# Mutating a minibinder against a bacterial acetyltransferase

The binder, a 73-residue miniprotein, covered a patch of a bacterial acetyltransferase where an arginine-bearing helix lay beside exposed leucines and a loop near the C-terminus. Every structure and outcome here was computed, and none was measured.

Target sequence: MEKFTIEAVKSLTRKELDELCDVLVDCVEGGASVSFMLPIERRTAVEFWTGVVAGAADGKRVLLIAKDEAGCIGTVQILLDQPENQPHRGDLAKMLVHRRARGRGVGAALLRHAEAAALRAGKSLLVLDTANPAAERLYERGGWIACGLIPNYALMPDGPLCATRLYYKQLAPPGHALSTQDS

Starting binder: GKEEILDIARIFSFTPFASPQPNINSFKDLVYEAKQAGLEEKLIKQLEEIYKSLKKNTPEGKKMLKKFLKENQ

Predicted structure:
Amino acid sequence: MEKFTIEAVKSLTRKELDELCDVLVDCVEGGASVSFMLPIERRTAVEFWTGVVAGAADGKRVLLIAKDEAGCIGTVQILLDQPENQPHRGDLAKMLVHRRARGRGVGAALLRHAEAAALRAGKSLLVLDTANPAAERLYERGGWIACGLIPNYALMPDGPLCATRLYYKQLAPPGHALSTQDS
Amino acid sequence: GKEEILDIARIFSFTPFASPQPNINSFKDLVYEAKQAGLEEKLIKQLEEIYKSLKKNTPEGKKMLKKFLKENQ
Repeated sequence: MEKFTIEAVKSLTRKELDELCDVLVDCVEGGASVSFMLPIERRTAVEFWTGVVAGAADGKRVLLIAKDEAGCIGTVQILLDQPENQPHRGDLAKMLVHRRARGRGVGAALLRHAEAAALRAGKSLLVLDTANPAAERLYERGGWIACGLIPNYALMPDGPLCATRLYYKQLAPPGHALSTQDS
Repeated sequence: GKEEILDIARIFSFTPFASPQPNINSFKDLVYEAKQAGLEEKLIKQLEEIYKSLKKNTPEGKKMLKKFLKENQ
């Protein structure tokens, strides 16, 4: 039994930054189409996570990290900063799980915690897109609804084009406040 | 912790009917997570009963879940 924790963070230690870079590089080298091309340099990953955590500190996103005894094994983001006519909407982005942590439920746990964090931040609607069949199964099992496929949307890290599939999830009924608040 | 488990459970109470509501495998995983987090045995038993009712895909499961959330605000 391998345990892990999930936490929302607004800063990263140097160790956490390095480990998140490892997670990103692992996923891109494994074929994940997450806005990066091969070869991916460490410096690119450092710049990316530095920008992400700055946005978390500034309240523009939620950054969740999953950790086990050996360190960071996964992450996901909720983009909170949306156009003014969409204050209720967030985007789920950059769901990443290191291959050493596959088959342990890390992605499903990250998804559940991201949804809760988004709801707590006032979001009642989440949207995402993915080119990854395993991620499609994860989101569908999590109650997300597929609503479109866009062919030739992005490049795979090794160059070929791939489609992306759009999903959404209603976290709460439109116009419905949380039924209770706790002090 | 408990608050995170309750927040996750709250989302299930709002899950639309477009597919099996709530996603049964995801709710089962929530019960497991509650056990690993060390929630009170009473709360875990309530979540297990909700899971069993949701698995039957009847309206009673969602009603039980909403009652549970109201009682544990």

The binder's first helix laid Ile8 against target Arg112 and His113, with Ile11 and Phe14 farther along the patch. Its second helix offered Asp29 and Glu33 as salt-bridge partners to target Arg112. Each mutant was compared with the parent sequence, meaning the best design up to that point, and only improvements were carried forward.

Mutant 1. Ala18→Trp/Gln73→Arg changed two loop residues that had no stable contact with the target. Applied to this binder, the pair yielded predicted binding about equal to the parent's. Neither new side chain could be placed reliably, so the structure offered no explanation.

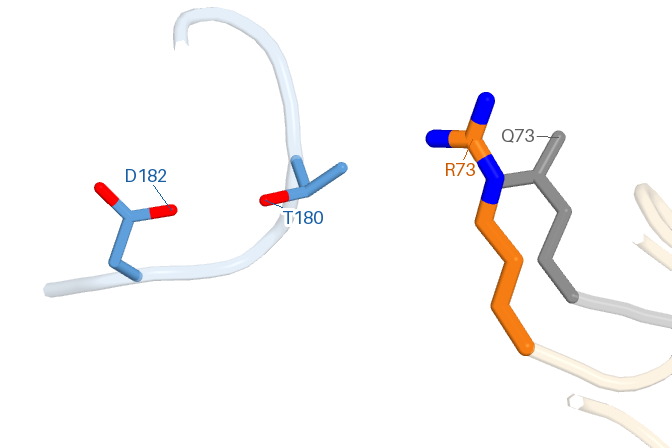
Gln73→Arg with target Thr180 and Asp182; close-ups show the old side chain in gray, the new in orange and target residues in blue. Only one of the repeated predictions is pictured each time, with dashes for its possible hydrogen bonds; some don't hold up in repeat predictions, and the text doesn't count them.

Mutant 2. Phe14→Tyr added a hydroxyl to a first-helix ring that rested on target Leu171, Ala172, Pro173 and His176. Modelled binding moved neither up nor down. Tyrosine covered target Gln170 through Pro173, suggesting that either aromatic ring suited this stretch.

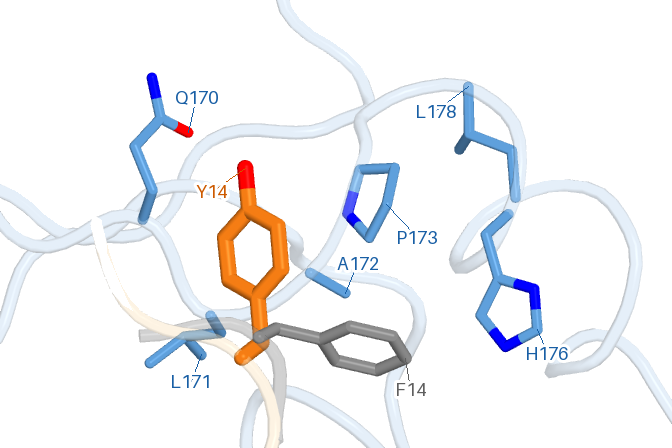
Phe14→Tyr with target Gln170 to Pro173, His176 and Leu178.

Mutant 3. Pro22→Asp replaced a second-helix residue with no lasting target contact. With this mutation, the binder was predicted to bind far more tightly, and it became the parent sequence. The binder shifted: Asp22 lay against target Arg141, Asp7 reached target Ala116, and Thr15 met target Gly143 and Lys169. Removing proline's backbone constraint may have allowed a better seating; Asp22 formed no salt bridge.

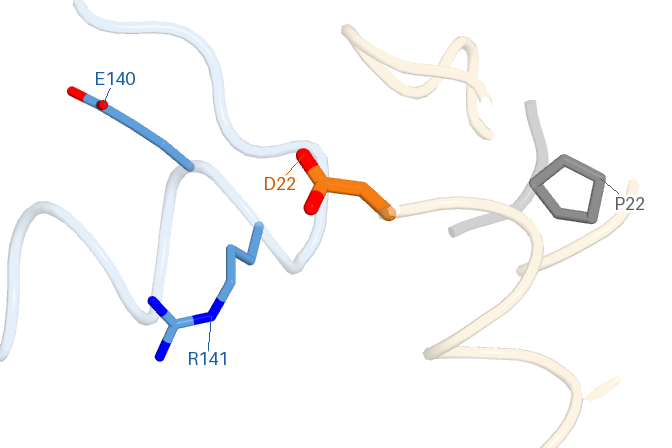
Pro22→Asp with target Glu140 and Arg141, the old binder superimposed on the new pose.

Mutant 4. Glu3→Leu/Ile11→Trp altered the first helix, where Glu3 grazed target Arg120 and Ile11 nestled among target Glu115, Leu119 and Leu171. What the pair did was sharply reduce predicted binding. No reliable pose emerged. Tryptophan was plausibly too bulky for the site, though the two effects were not separated.

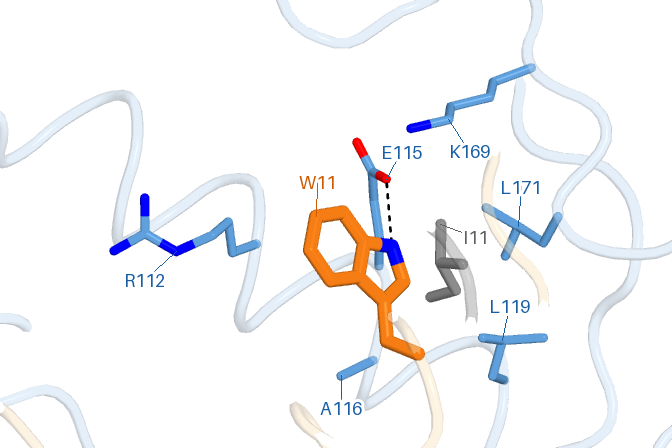
Ile11→Trp with target Glu115, Ala116, Leu119 and Leu171.

Mutant 5. Phe17→Leu/Asp29→Tyr changed a loop ring lying on target Gly142 and Gly143, and an acid paired with target Arg112. The combination was predicted to be highly detrimental. The binder shifted, Leu17 reached only Gly142, and Tyr29 touched Arg112 without a salt bridge. Losing either the charge pair or the flat ring over glycine backbone could have been responsible.

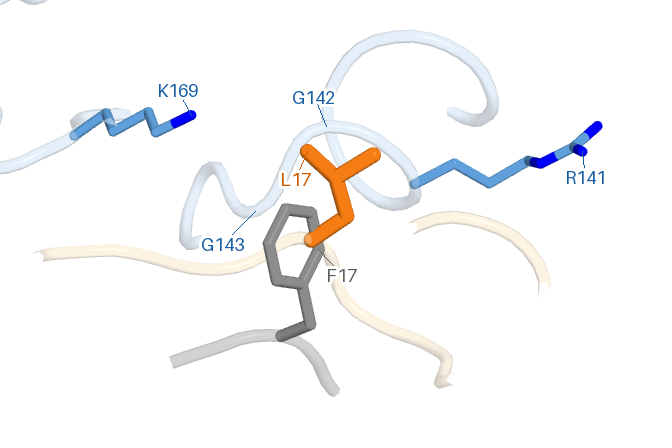
Phe17→Leu with target Arg141, Gly142, Gly143 and Lys169.

Mutant 6. Phe14→Tyr/Asp29→Glu modified the ring on target Gln170 through Pro173 and lengthened the acid at target Arg112. Together they yielded a binder computed to be roughly equivalent to the parent. Both residues kept their partners, and the surviving salt bridge suggested that the flexible arginine could accommodate either acid.

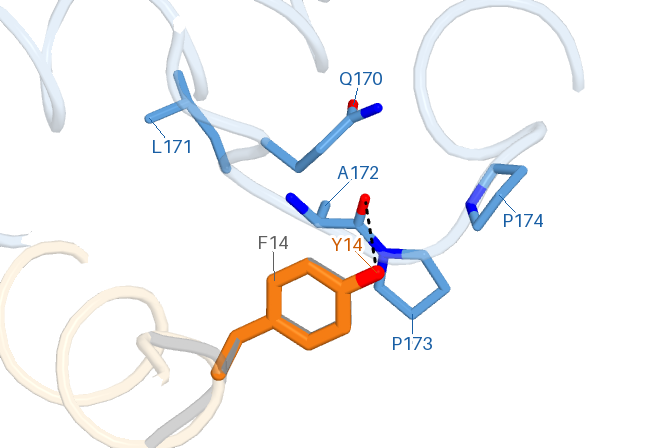
Phe14→Tyr with target Gln170 to Pro174.

Mutant 7. Glu3→Asn/Asp22→Tyr removed two acids, one brushing target Arg120 and the other against target Arg141. Per the model, binding stayed about level. Asn3 made a backbone hydrogen bond with Arg120, while Tyr22 lay on target Glu140 and Arg141. Position 22 therefore seemed not to require a negative charge.

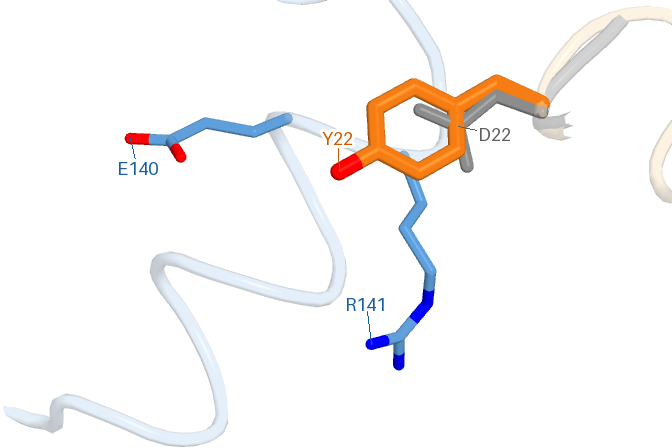
Asp22→Tyr with target Glu140 and Arg141.

Mutant 8. Glu4→Asn shortened and neutralized a first-helix residue that leaned on target His113 and hydrogen-bonded to it. Once it was made, the binder was expected to bind much more loosely. Asn4 bonded to target Arg120 instead, and binder Thr15 and Phe17 left target Gly143. Glutamate's reach and charge probably helped hold the helix in register.

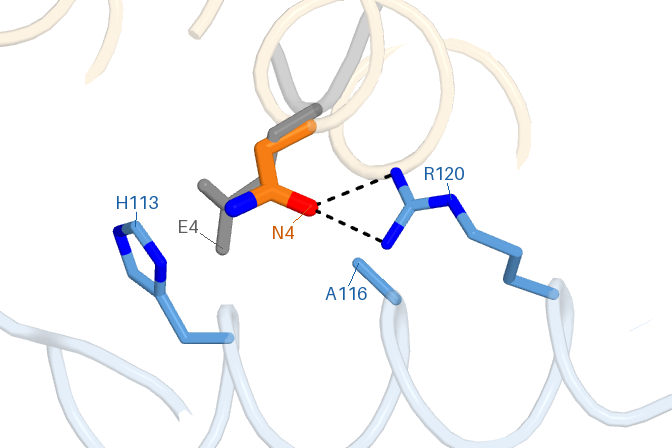
Glu4→Asn with target His113, Ala116 and Arg120.

Mutant 9. Asp7→Tyr/Tyr32→Met replaced a first-helix acid that touched target Ala116 and paired with Arg120, plus a second-helix ring that skimmed target Met1. Their effect was to cut modelled binding severely. Tyr7 spread over target Ala116, Leu119 and Arg120, while Met32 found no steady partner. The added packing may not have repaid the lost salt bridge, although position 32 could also have contributed.

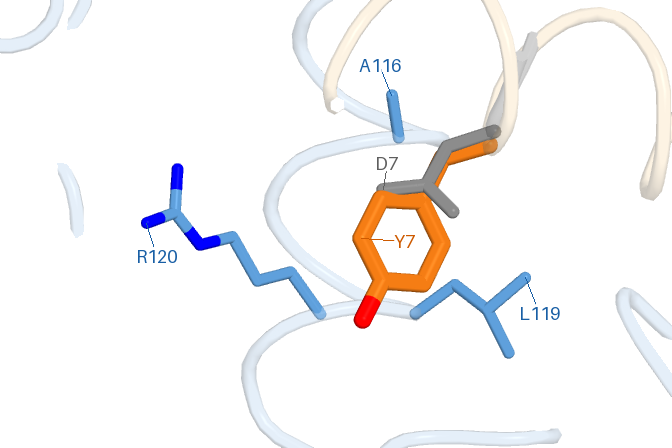
Asp7→Tyr with target Ala116, Leu119 and Arg120.

Mutant 10. Ile11→Leu moved a branch of the side chain seated among target Glu115, Leu119 and Leu171. It was predicted to be very harmful to binding. Leu11 kept those partners and added target Ala116, but binder Asp7 lost that alanine and binder Glu4 lost its hydrogen bond to target His113. Leucine's shape apparently disturbed its neighbors despite its unchanged size.

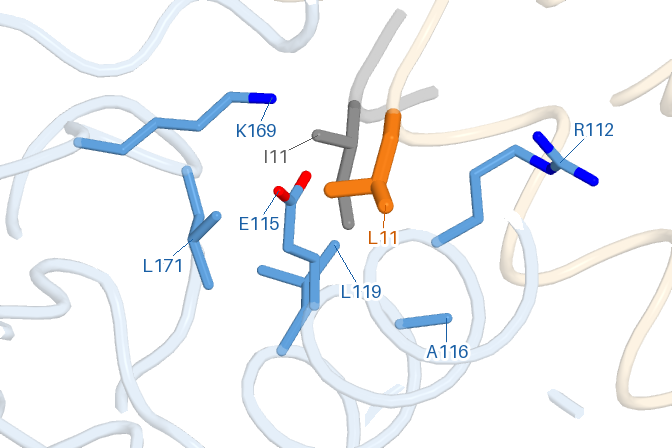
Ile11→Leu with target Glu115, Ala116, Leu119 and Leu171.

Mutant 11. Ile11→Asn put a polar amide in the same seat beside the target's two leucines. It yielded a far looser binder in the prediction, and its placement was uncertain. Burying an amide without hydrogen-bond partners is costly, which may explain the result.

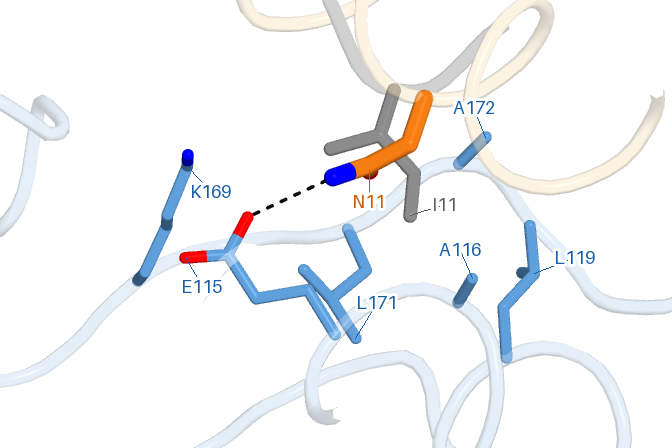
Ile11→Asn with target Glu115, Leu119, Lys169 and Leu171.

Mutant 12. Glu3→Ala/Tyr32→Thr trimmed two residues in glancing contact with target Arg120 and Met1, respectively. Relative to the parent, computed binding moved downward. Ala3 still grazed Arg120, Thr32 had no stable contact, and binder Asp29 stopped packing against target Arg112. These peripheral residues may have steadied the interface, but neither was tested alone.

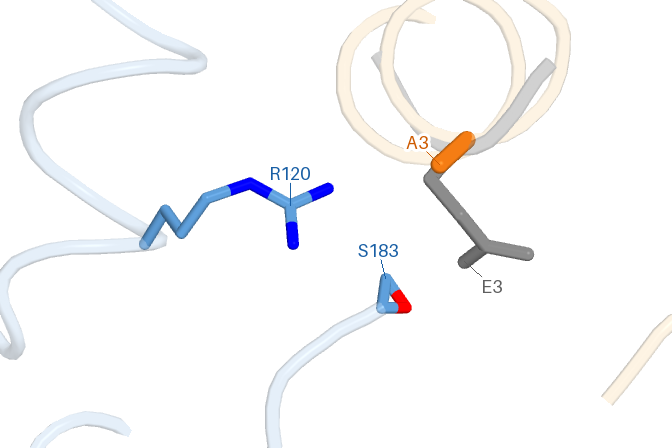
Glu3→Ala with target Arg120 and Ser183.

Mutant 13. Phe14→Met/Thr15→His exchanged the ring on target Gln170 through Pro173 and the loop residue touching target Gly143 and Lys169. With both in place, the binder was predicted to hold far more loosely. No dependable pose showed why; the missing ring and the larger residue at 15 were both possible causes.

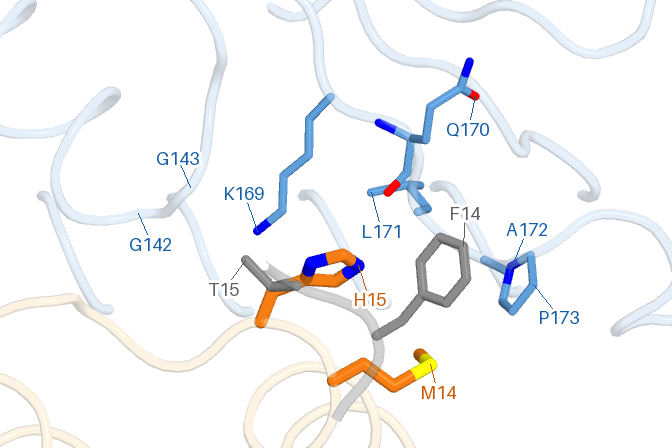
Phe14→Met/Thr15→His with target Gly142, Gly143 and Lys169 to Pro173.

Mutant 14. Ile11→Val/Phe14→Tyr changed the residues resting on target Glu115, Leu119 and Leu171 and on target Gln170 through Pro173. What the pair did was boost predicted binding, and both entered the parent sequence. Val11 kept Glu115 and Leu119 but released Leu171, which Tyr14 still covered. Tyrosine had been neutral earlier, hinting that valine helped, alone or in concert with it. Valine retains isoleucine's branching next to the backbone, and may have fitted more easily for being smaller.

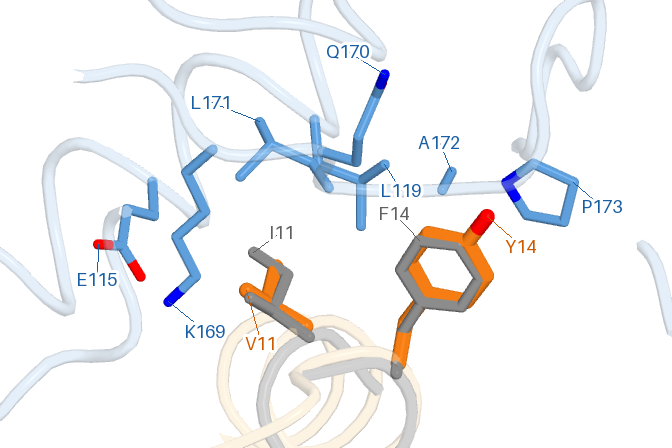
Ile11→Val/Phe14→Tyr with target Glu115, Leu119 and Lys169 to Pro173.

Mutant 15. Ala18→Pro altered a loop residue with no settled target partner. It was predicted to benefit binding and was carried forward. Pro18 rested against target Arg141, although binder Arg10 now sat near the like-charged target Arg120. Proline probably supplied packing surface while stiffening the loop.

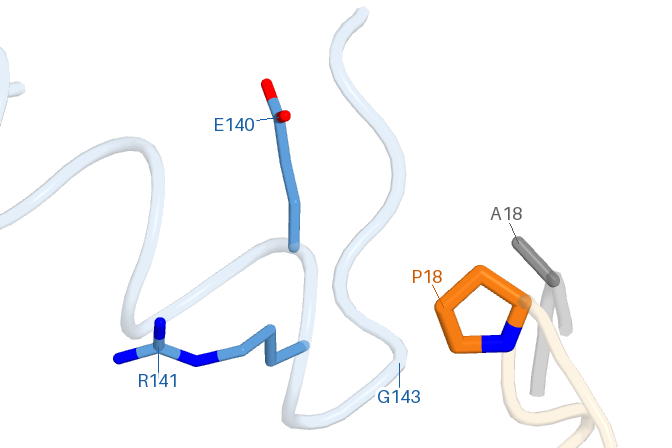
Ala18→Pro with target Glu140, Arg141 and Gly143.

Mutant 16. Asp22→Glu lengthened the acid lying against target Arg141. It yielded a binder modelled as comparable to the parent, so aspartate stayed. Glu22 made the same contact, again suggesting a tolerant position.

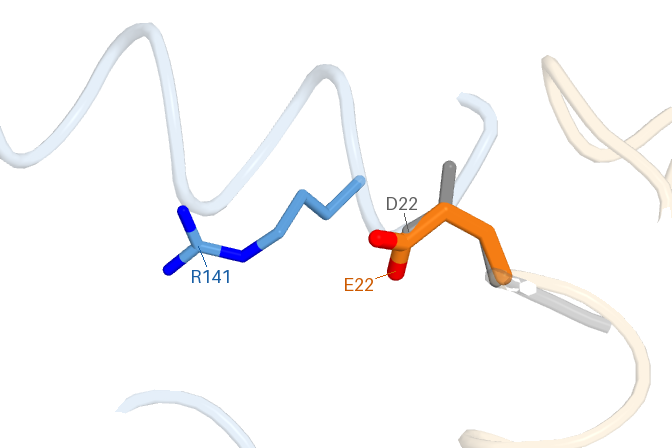
Asp22→Glu with target Arg141.

Mutant 17. Asn23→Met/Ser26→Thr changed two second-helix residues without stable target contacts in the parent, although Asn23 had bonded to the backbone of target Gly143 in the starting design. Per the model, binding moved upward, and both were kept. Met23 found no steady partner, Thr26 only brushed target Arg112, and binder Asp29 lost its packing on that arginine while retaining the salt bridge. These contacts did not explain the gain.

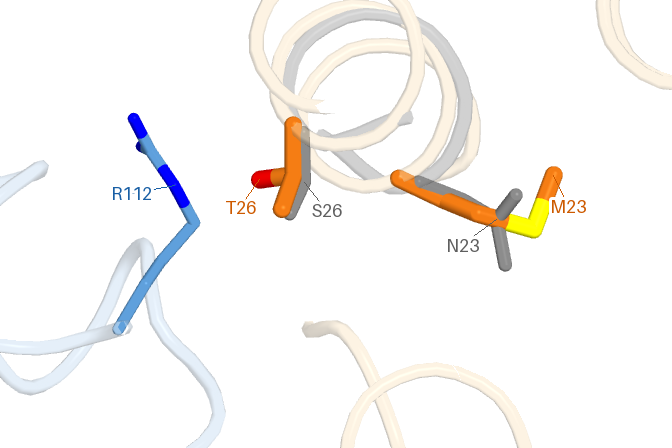
Asn23→Met/Ser26→Thr with target Arg112.

The best design was mutant 17, carrying Ile11→Val/Phe14→Tyr/Ala18→Pro/Pro22→Asp/Asn23→Met/Ser26→Thr. It was predicted to bind far better than the starting binder, with a confidently modelled interface.

Final binder: GKEEILDIARVFSYTPFPSPQDMINTFKDLVYEAKQAGLEEKLIKQLEEIYKSLKKNTPEGKKMLKKFLKENQ

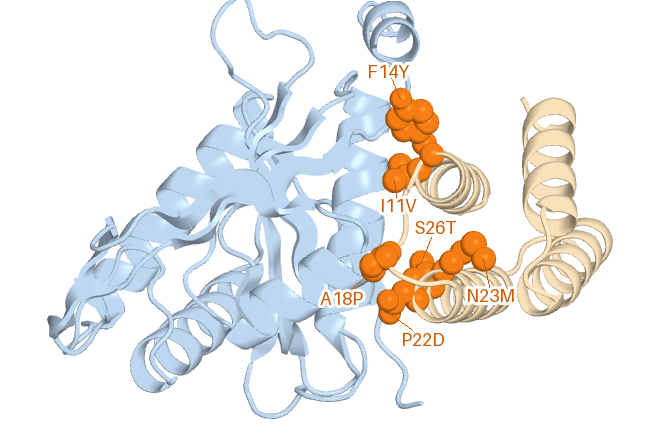
The final complex, with the target in pale blue, the binder in pale orange and side chains that differ from the start as orange spheres.

The predictions favored a closely fitted nonpolar center flanked by acids. Binder position 11 was best served by a compact, beta-branched side chain against target Glu115 and Leu119, and position 14 by an aromatic ring over target Gln170 through Pro173. Binder Ile8, never varied, also packed at this center. Around it, binder Glu4 engaged target His113, Asp7 paired with target Arg120, and acids at 29 and 33 paired with target Arg112. Near target Arg141, the predictions preferred proline at binder position 18 but not at 22, where aspartate, glutamate and tyrosine all appeared acceptable. Binder Met23 and Thr26 were favored as a pair, for unclear reasons.

The predictions disfavored leucine or asparagine at binder position 11 and asparagine at 4. On the weaker evidence of paired mutations, they also argued against tryptophan at 11, histidine at 15, tyrosine in place of the acids at 7 and 29, and removal of the rings at 14, 17 and 32.